The target is a DUF306 domain-containing protein from Streptococcus sp.

Target sequence: MASISVSQAIQPKFEQMAHVMLTTTFDEAYVYADGKRTDKIDGYRADFLVMTGDLAGLTFTAKFEKLPANVQQMQQYRMKFDAERTKVYVRQGQIGMSVWATELEPLAQSQK

Starting binder sequence: NLSDKRWKQIFENYLERAEKALKHPEDKKELKRLIQIFKNLAELAKKQPSPYAKKIAKKFIKVAKELEKALAAQ

Computed backbone of the complex, before any changes:
Amino acid sequence: MASISVSQAIQPKFEQMAHVMLTTTFDEAYVYADGKRTDKIDGYRADFLVMTGDLAGLTFTAKFEKLPANVQQMQQYRMKFDAERTKVYVRQGQIGMSVWATELEPLAQSQK
Amino acid sequence: NLSDKRWKQIFENYLERAEKALKHPEDKKELKRLIQIFKNLAELAKKQPSPYAKKIAKKFIKVAKELEKALAAQ
Repeated sequence: MASISVSQAIQPKFEQMAHVMLTTTFDEAYVYADGKRTDKIDGYRADFLVMTGDLAGLTFTAKFEKLPANVQQMQQYRMKFDAERTKVYVRQGQIGMSVWATELEPLAQSQK
Repeated sequence: NLSDKRWKQIFENYLERAEKALKHPEDKKELKRLIQIFKNLAELAKKQPSPYAKKIAKKFIKVAKELEKALAAQ
């Protein structure tokens, strides 16, 4: 019997929260071979802010395997992640997350 | 809406990142990324009804300008 990770424990709540993308673009992460950067990209990263729920106010970096299309800064999103690749940690007394995201879906503007 | 305490925490966390970035201004990509983040956080905070959040929006902009100055010096 496998125990659940912290990422698996928070996943149902996290994926229902609203997130805002804080940047206009993603940063490319390159594959390294023999200590040297190649031209291959293994992921795309951007900063997000959690807007709702128990984690509201948390900022984090999310990495995507493929560059998401049609994303806009300051848009609210639902985000799904890979719990096995996503890490939750404590740094300087605060929760941090390194999110490996699998979906990014625009939210309807239900907060009025 | 985020609470005043959460706005303070967001500012303190990103200020720490900005201070580290200012120690390594040759990392132009990080400076540009943080400038965007600070300006966007200011916009979010400015839209909040709280006077505190509006005050913190001004602090976000002030740090963004410091980062822009460091970037321009490179």

Every structure and outcome here comes from computational prediction, and none from an assay.

The first step swaps Q to N at position 36, in the binder's second helix, and predicted affinity falls. Q36 rests against the target's T24 and hydrogen bonds to it, backbone included, whereas N36 only grazes the target's T23. Asparagine has the same amide but is one carbon shorter, which probably leaves it unable to reach T24. The starting design remains the current lead.

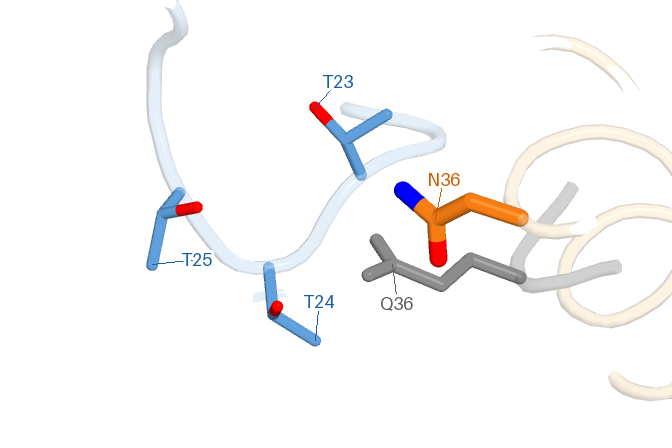
Q to N at binder position 36 near target T23, T24 and T25, with the old side chain in gray, the new one in orange and target residues in blue. Here and below, any dashes link polar atoms that lie close in one sampled model; only those that persist from model to model count as bonds in the text.

Next come two binder swaps, L to Y at position 2 and R to H at position 33. Together they are predicted to weaken binding. In the opening loop, L2 lies against target M51 and A56; Y2 shifts to L49, A56 and G57 and hydrogen bonds to the V50 backbone. In the second helix, R33 forms salt bridges with target D27 and D47, while the shorter, mostly neutral H33 simply leans on T23 and D27. Either change could be responsible, and neither is kept.

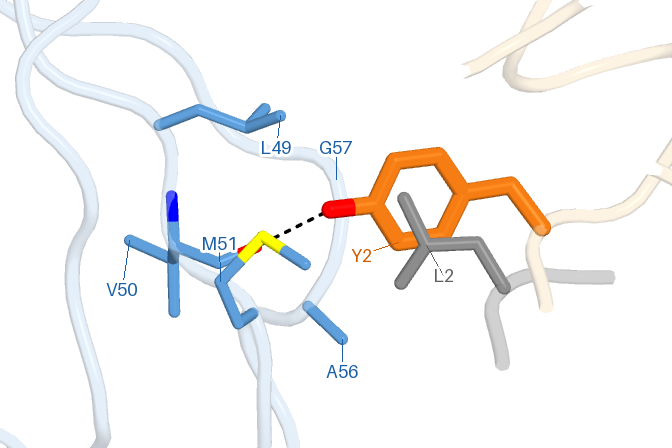
L to Y at binder position 2, with target L49, V50, M51, A56 and G57.

In the binder's first helix, R to Q at position 6 and I to M at position 10 leave predicted affinity about the same. Q6 keeps the hydrogen bond to the target's A56 backbone, though it no longer rests against that residue. M10 covers target L49 and G57 as isoleucine does, and extends to T59. The main interactions survive, which may explain the tolerance, and the current lead stands.

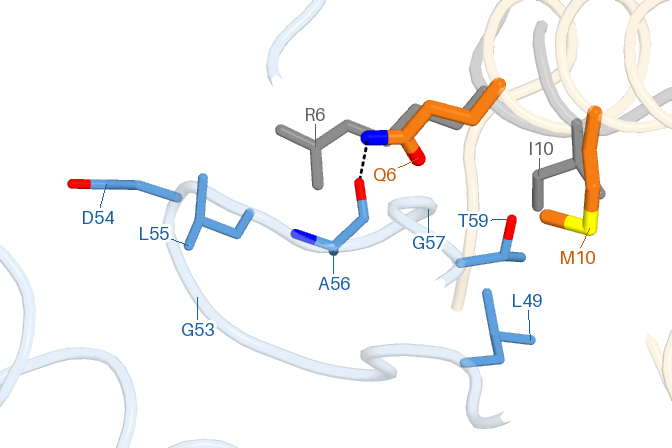
R to Q at binder position 6 and I to M at position 10, with target residues including L49, A56, G57 and T59.

The next step pairs R to N at position 33 with L to Y at position 41, both in the binder's second helix. Predicted binding is far weaker. The modelled complex is too uncertain to show where the new side chains sit. Asparagine cannot supply the charge that R33 offers target D27 and D47, and tyrosine may be too bulky where L41 meets target L22, but these remain guesses. Both swaps are dropped.

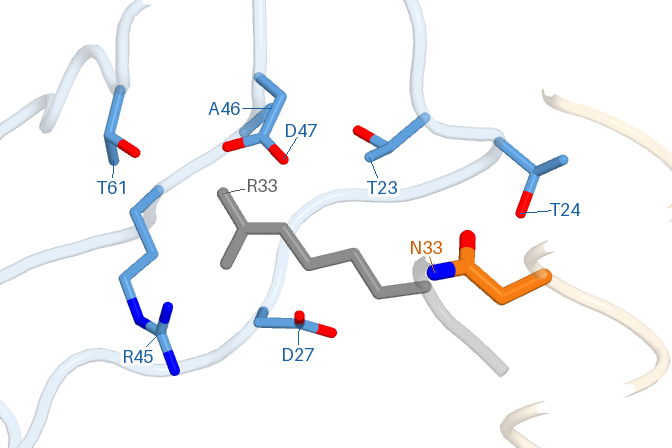
R to N at binder position 33, with target residues including D27, R45 and D47.

With N to E at position 40 in the binder's second helix, predicted affinity is lower. N40 hydrogen bonds to the target's L22 backbone and to Q73, and touches M74. E40 lies against the same residues, but trades those hydrogen bonds for one to the M74 backbone. A plausible cost is placing a charge against a largely nonpolar patch with no opposite charge to meet it. N40 stays.

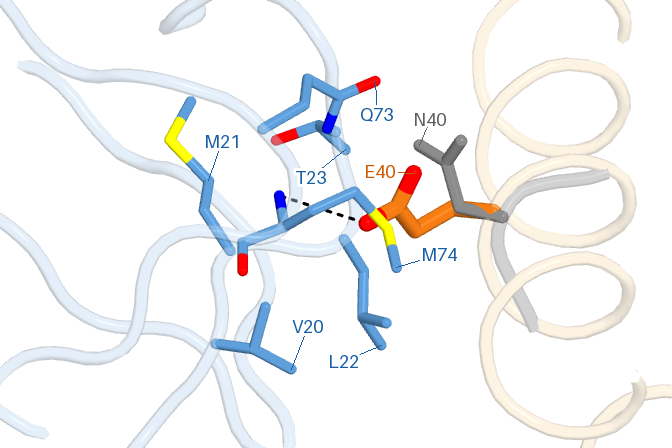
N to E at binder position 40, with target residues including L22, Q73 and M74.

Swapping Y to H at position 14 in the binder's first helix is predicted to be harmless. Y14 hydrogen bonds to target D47 and sits against T59, and H14 retains only the T59 contact. The hydrogen bond therefore seems dispensable, at least with a ring still in place. With nothing gained, the current lead keeps tyrosine.

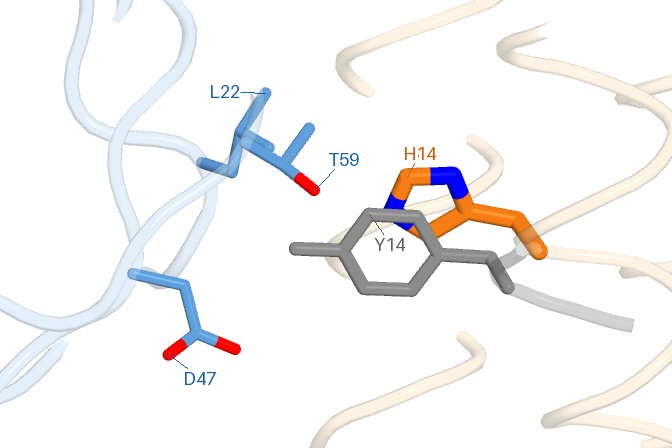
Y to H at binder position 14, with target L22, D47 and T59.

The binder then takes I to V at position 10, and predicted affinity holds about level. The smaller valine gives up target L49, stays on G57 and picks up T59. Together with the methionine result, this suggests that the patch accepts hydrophobic side chains of several sizes. I10 is retained.

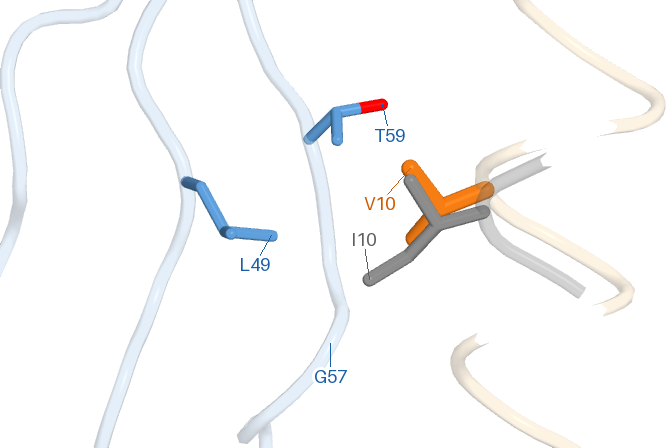
I to V at binder position 10, with target L49, G57 and T59.

E to D at position 16, also in the binder's first helix, makes little difference to predicted binding. E16 only brushes target Q92, and D16 has no lasting contact with the target. A residue at the fringe presumably has little to lose from being shortened. The current lead is unchanged.

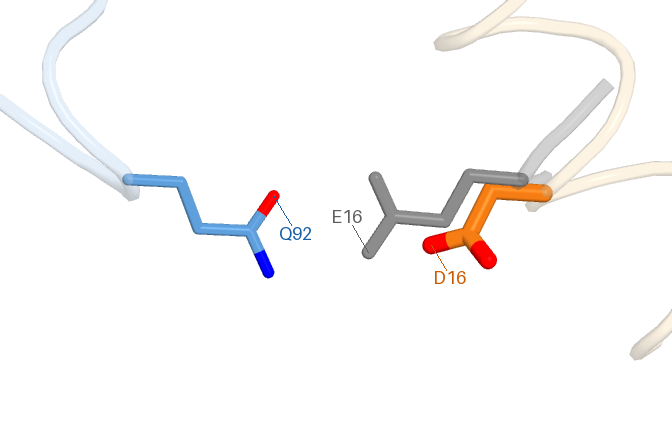
E to D at binder position 16, with target Q92.

The following step combines Y to H at position 14 with L to D at position 44, and predicted affinity falls sharply. No reliable arrangement of the complex emerges, so the new contacts are unknown. Since H14 is tolerated alone, suspicion falls on D44. The binder's L44, in the second helix, lies against target M74, and a short, charged aspartate is probably a poor partner for that greasy side chain. The pair is discarded.

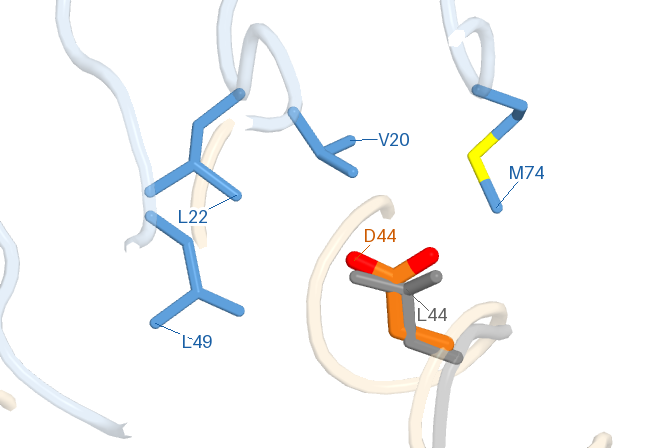
L to D at binder position 44, with target V20, L22, L49 and M74.

Y to K at position 14 and I to A at position 37 are together predicted to be harmful. The binder's K14 stays on target T59 and forms a salt bridge with D47. In the second helix, however, I37 fits against target L22, T23 and D47, and alanine hardly reaches L22. Binder K29 also loses touch with target D27, and binder Q36 loses a hydrogen bond to T24. The space left by alanine is a likely cause, though the swaps are not separated. Neither carries forward.

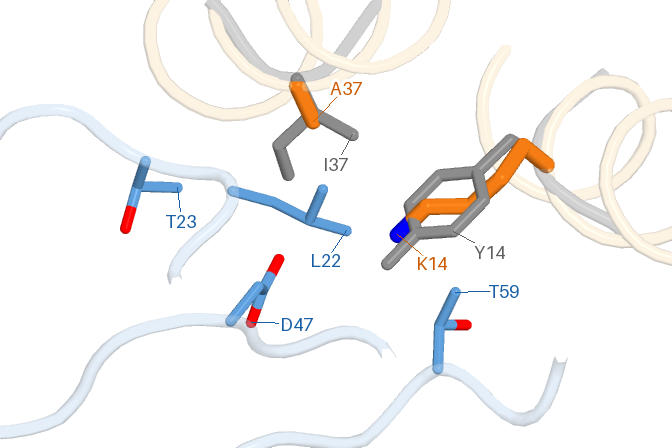
Y to K at binder position 14 and I to A at position 37, with target L22, T23, D47 and T59.

After R to H at position 33 and E to K at position 43, predicted binding is about as strong as before. The binder's H33 rests on target D27 without arginine's salt bridges, and second-helix position 43 skims target M74 with either charge. Those salt bridges thus seem replaceable, unless K43 compensates in some unseen way. This also points to Y2 as the likelier problem in the earlier pairing with H33. The current lead stays.

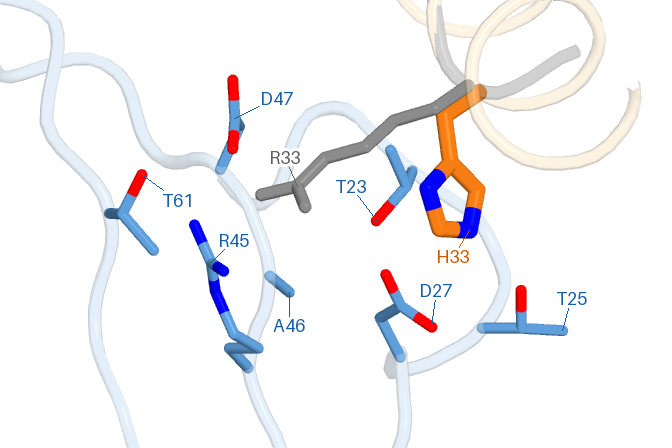
R to H at binder position 33, with target residues including D27, R45 and D47.

I to Y at position 37 is predicted to weaken binding. The binder's Y37 meets target L22, T23 and D47 just as isoleucine does, so its own contacts do not explain the drop. Binder K29 loses contact with target D27, hinting that the larger ring nudges the second helix out of place. I37 is kept.

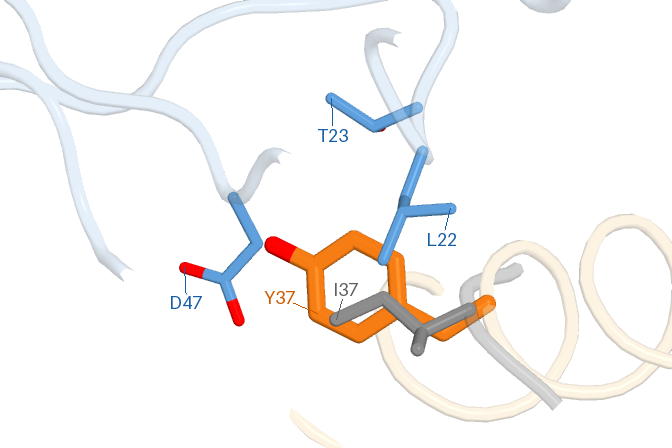
I to Y at binder position 37, with target L22, T23 and D47.

The next swaps are I to L at position 10 and L to E at position 41, and predicted affinity is lower. The binder's L10 holds target L49 and exchanges G57 for T59. E41 still touches target L22, while binder K29 and N40 lose their contacts with target D27 and M74, respectively. Position 10 has accepted other hydrophobic residues, so a charge against L22 is the more probable cause. Both are set aside.

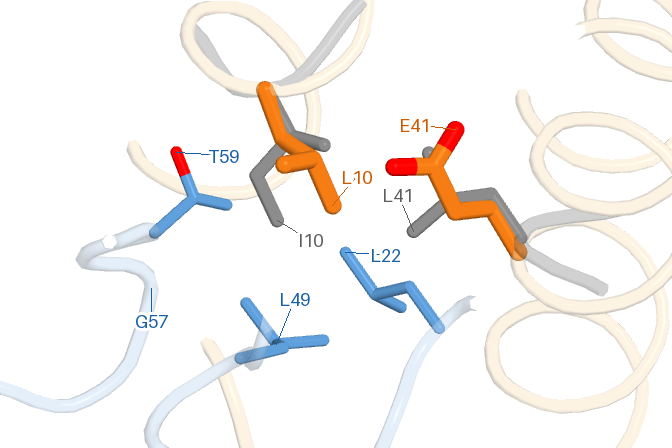
I to L at binder position 10 and L to E at position 41, with target L22, L49, G57 and T59.

With Q to N at position 9 and N to I at position 40, predicted affinity rises. Binder position 9, in the first helix, makes no steady contact before or after. I40 gives up asparagine's hydrogen bonds and its M74 contact, and nestles against target L22, T23 and Q73. Farther along the helix, binder L44 gains target V20 and binder K47 gains M74. A better nonpolar fit at position 40 is the natural reading, although N9 may contribute indirectly. This design becomes the current lead.

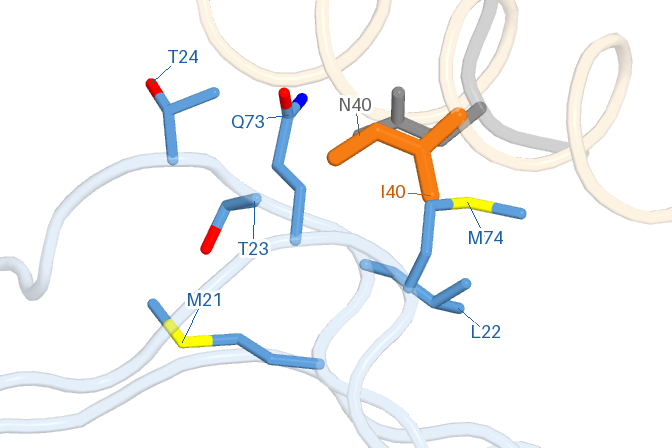
N to I at binder position 40, with target residues including L22, T23, Q73 and M74.

On that design, Q to L at position 36 and I to K at position 40 make predicted binding weaker. The binder's L36 cannot hydrogen bond to target T24 through its side chain, and only brushes L22 and T24. K40 keeps just target L22, and binder L44 comes away from M74. Both swaps echo earlier losses, one removing the bonds to T24 and the other putting a charge at position 40, so either could be at fault. The current lead keeps Q36 and I40.

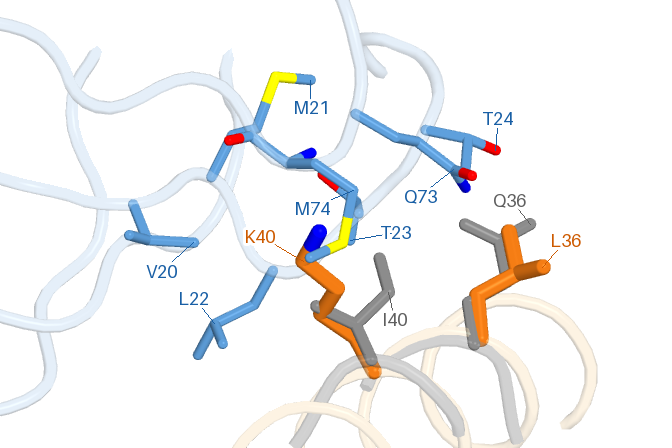
Q to L at binder position 36 and I to K at position 40, with target residues including L22, T24, Q73 and M74.

K to R at position 29 and L to N at position 41, both in the binder's second helix, are predicted to strengthen binding. K29 by now only grazes target D27, and R29 just as lightly touches D27 and E28. N41 eases away from target L22, skimming it and L49. Meanwhile binder Y14 gains target L22 and binder Q36 gains T23. A small, neutral residue at position 41 may let its neighbors settle closer, or arginine may suit the acidic patch, but the contacts do not decide it. Both swaps join the current lead.

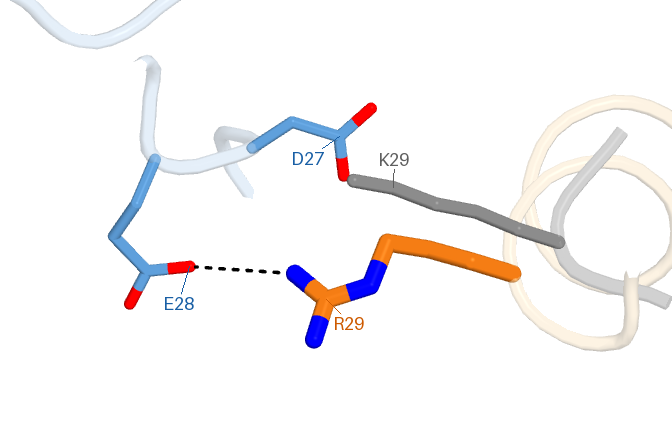
K to R at binder position 29, with target D27 and E28.

The binder next takes R to K at position 6, and predicted affinity is higher. Like arginine, K6 hydrogen bonds to the target's A56 backbone and lies along A56 and G57, so the local contacts do not account for the gain. Elsewhere, binder R33 regains a salt bridge with target D47, possibly reflecting a small shift in how the binder sits. K6 is carried into the current lead.

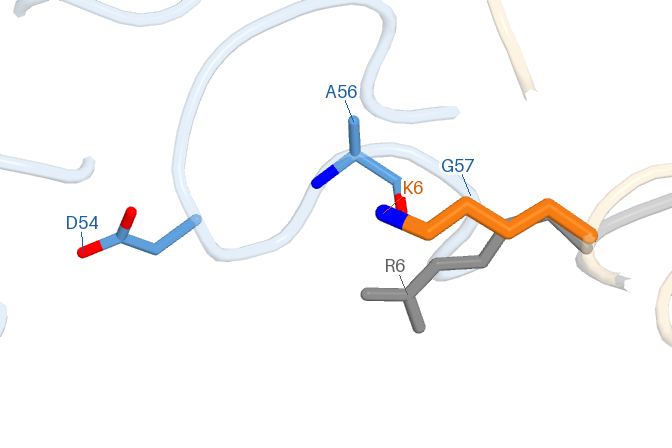
R to K at binder position 6, with target D54, A56 and G57.

With K to I at position 6 and R to F at position 33, predicted affinity falls. The binder's I6 loses the hydrogen bond to the target's A56 backbone and scarcely touches A56 and G57, while binder I10 slips off G57. F33 spreads over target T23, D27, A46 and D47, shedding arginine's salt bridges along with its closeness to the like-charged R45. Binder R29 now forms a salt bridge with target D27 and hydrogen bonds to the E28 backbone, but itself approaches R45. The lost bond at position 6 and a nonpolar ring against acidic residues are both plausible costs. Neither swap is kept.

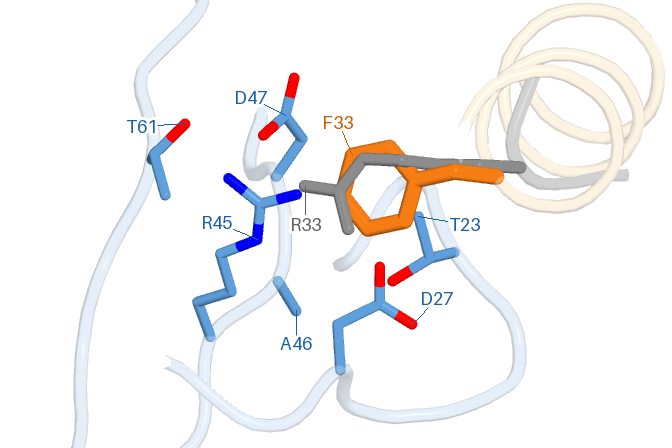
R to F at binder position 33, with target residues including T23, D27, R45 and D47.

The best design overall is the current lead, carrying R to K at position 6, Q to N at position 9, K to R at position 29, N to I at position 40 and L to N at position 41. Its predicted binding is far stronger than that of the starting design, and its interface is modelled with confidence.

Final binder sequence: NLSDKKWKNIFENYLERAEKALKHPEDKRELKRLIQIFKINAELAKKQPSPYAKKIAKKFIKVAKELEKALAAQ

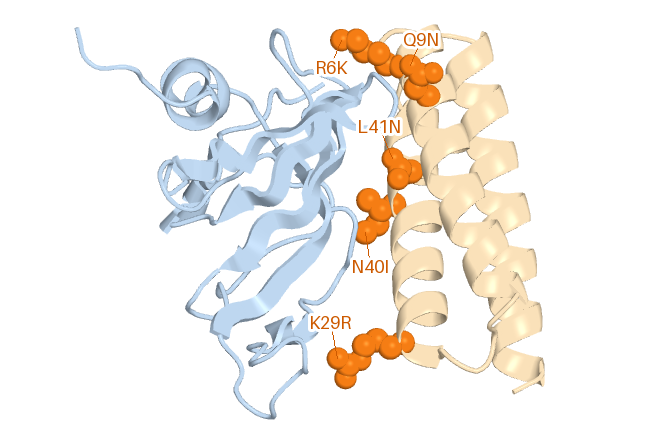
The whole final complex, with the target in pale blue, the binder in pale orange and the side chains that differ from the start as orange spheres.

Against this target, the predictions favor a second helix that lays aliphatic side chains over target V20, L22, T23 and M74, with isoleucine at binder positions 37 and 40 and leucine at 44. Beside them, position 36 does best with glutamine, long and polar enough to hydrogen bond to target T24. Position 41 accepts a small, neutral asparagine, which is favored in combination with R29. Arginine at 33 pairs with target D27 and D47, although histidine can be tolerated.

In the binder's opening loop and first helix, the predictions favor leucine at position 2 and a hydrophobic residue at 10, covering the target surface around L49 and G57. Position 6 appears to need a long side chain that can hydrogen bond to the target's A56 backbone, with lysine preferred. Tyrosine at 14 lies against target T59, where histidine also serves. Binder N13 and R17 engage target Q94 and D47, but their importance is untested.

The predictions argue against shortening Q36 or stripping its polarity, against a much larger or smaller residue at 37, and against bulky tyrosine at 2 or 41. They also disfavor charge at 40 and acidic residues at 41 and 44, which face the target's L22 and M74 patch. Several of these warnings rest on paired swaps, and the firmest are those seen in isolation: N36, Y37 and E40.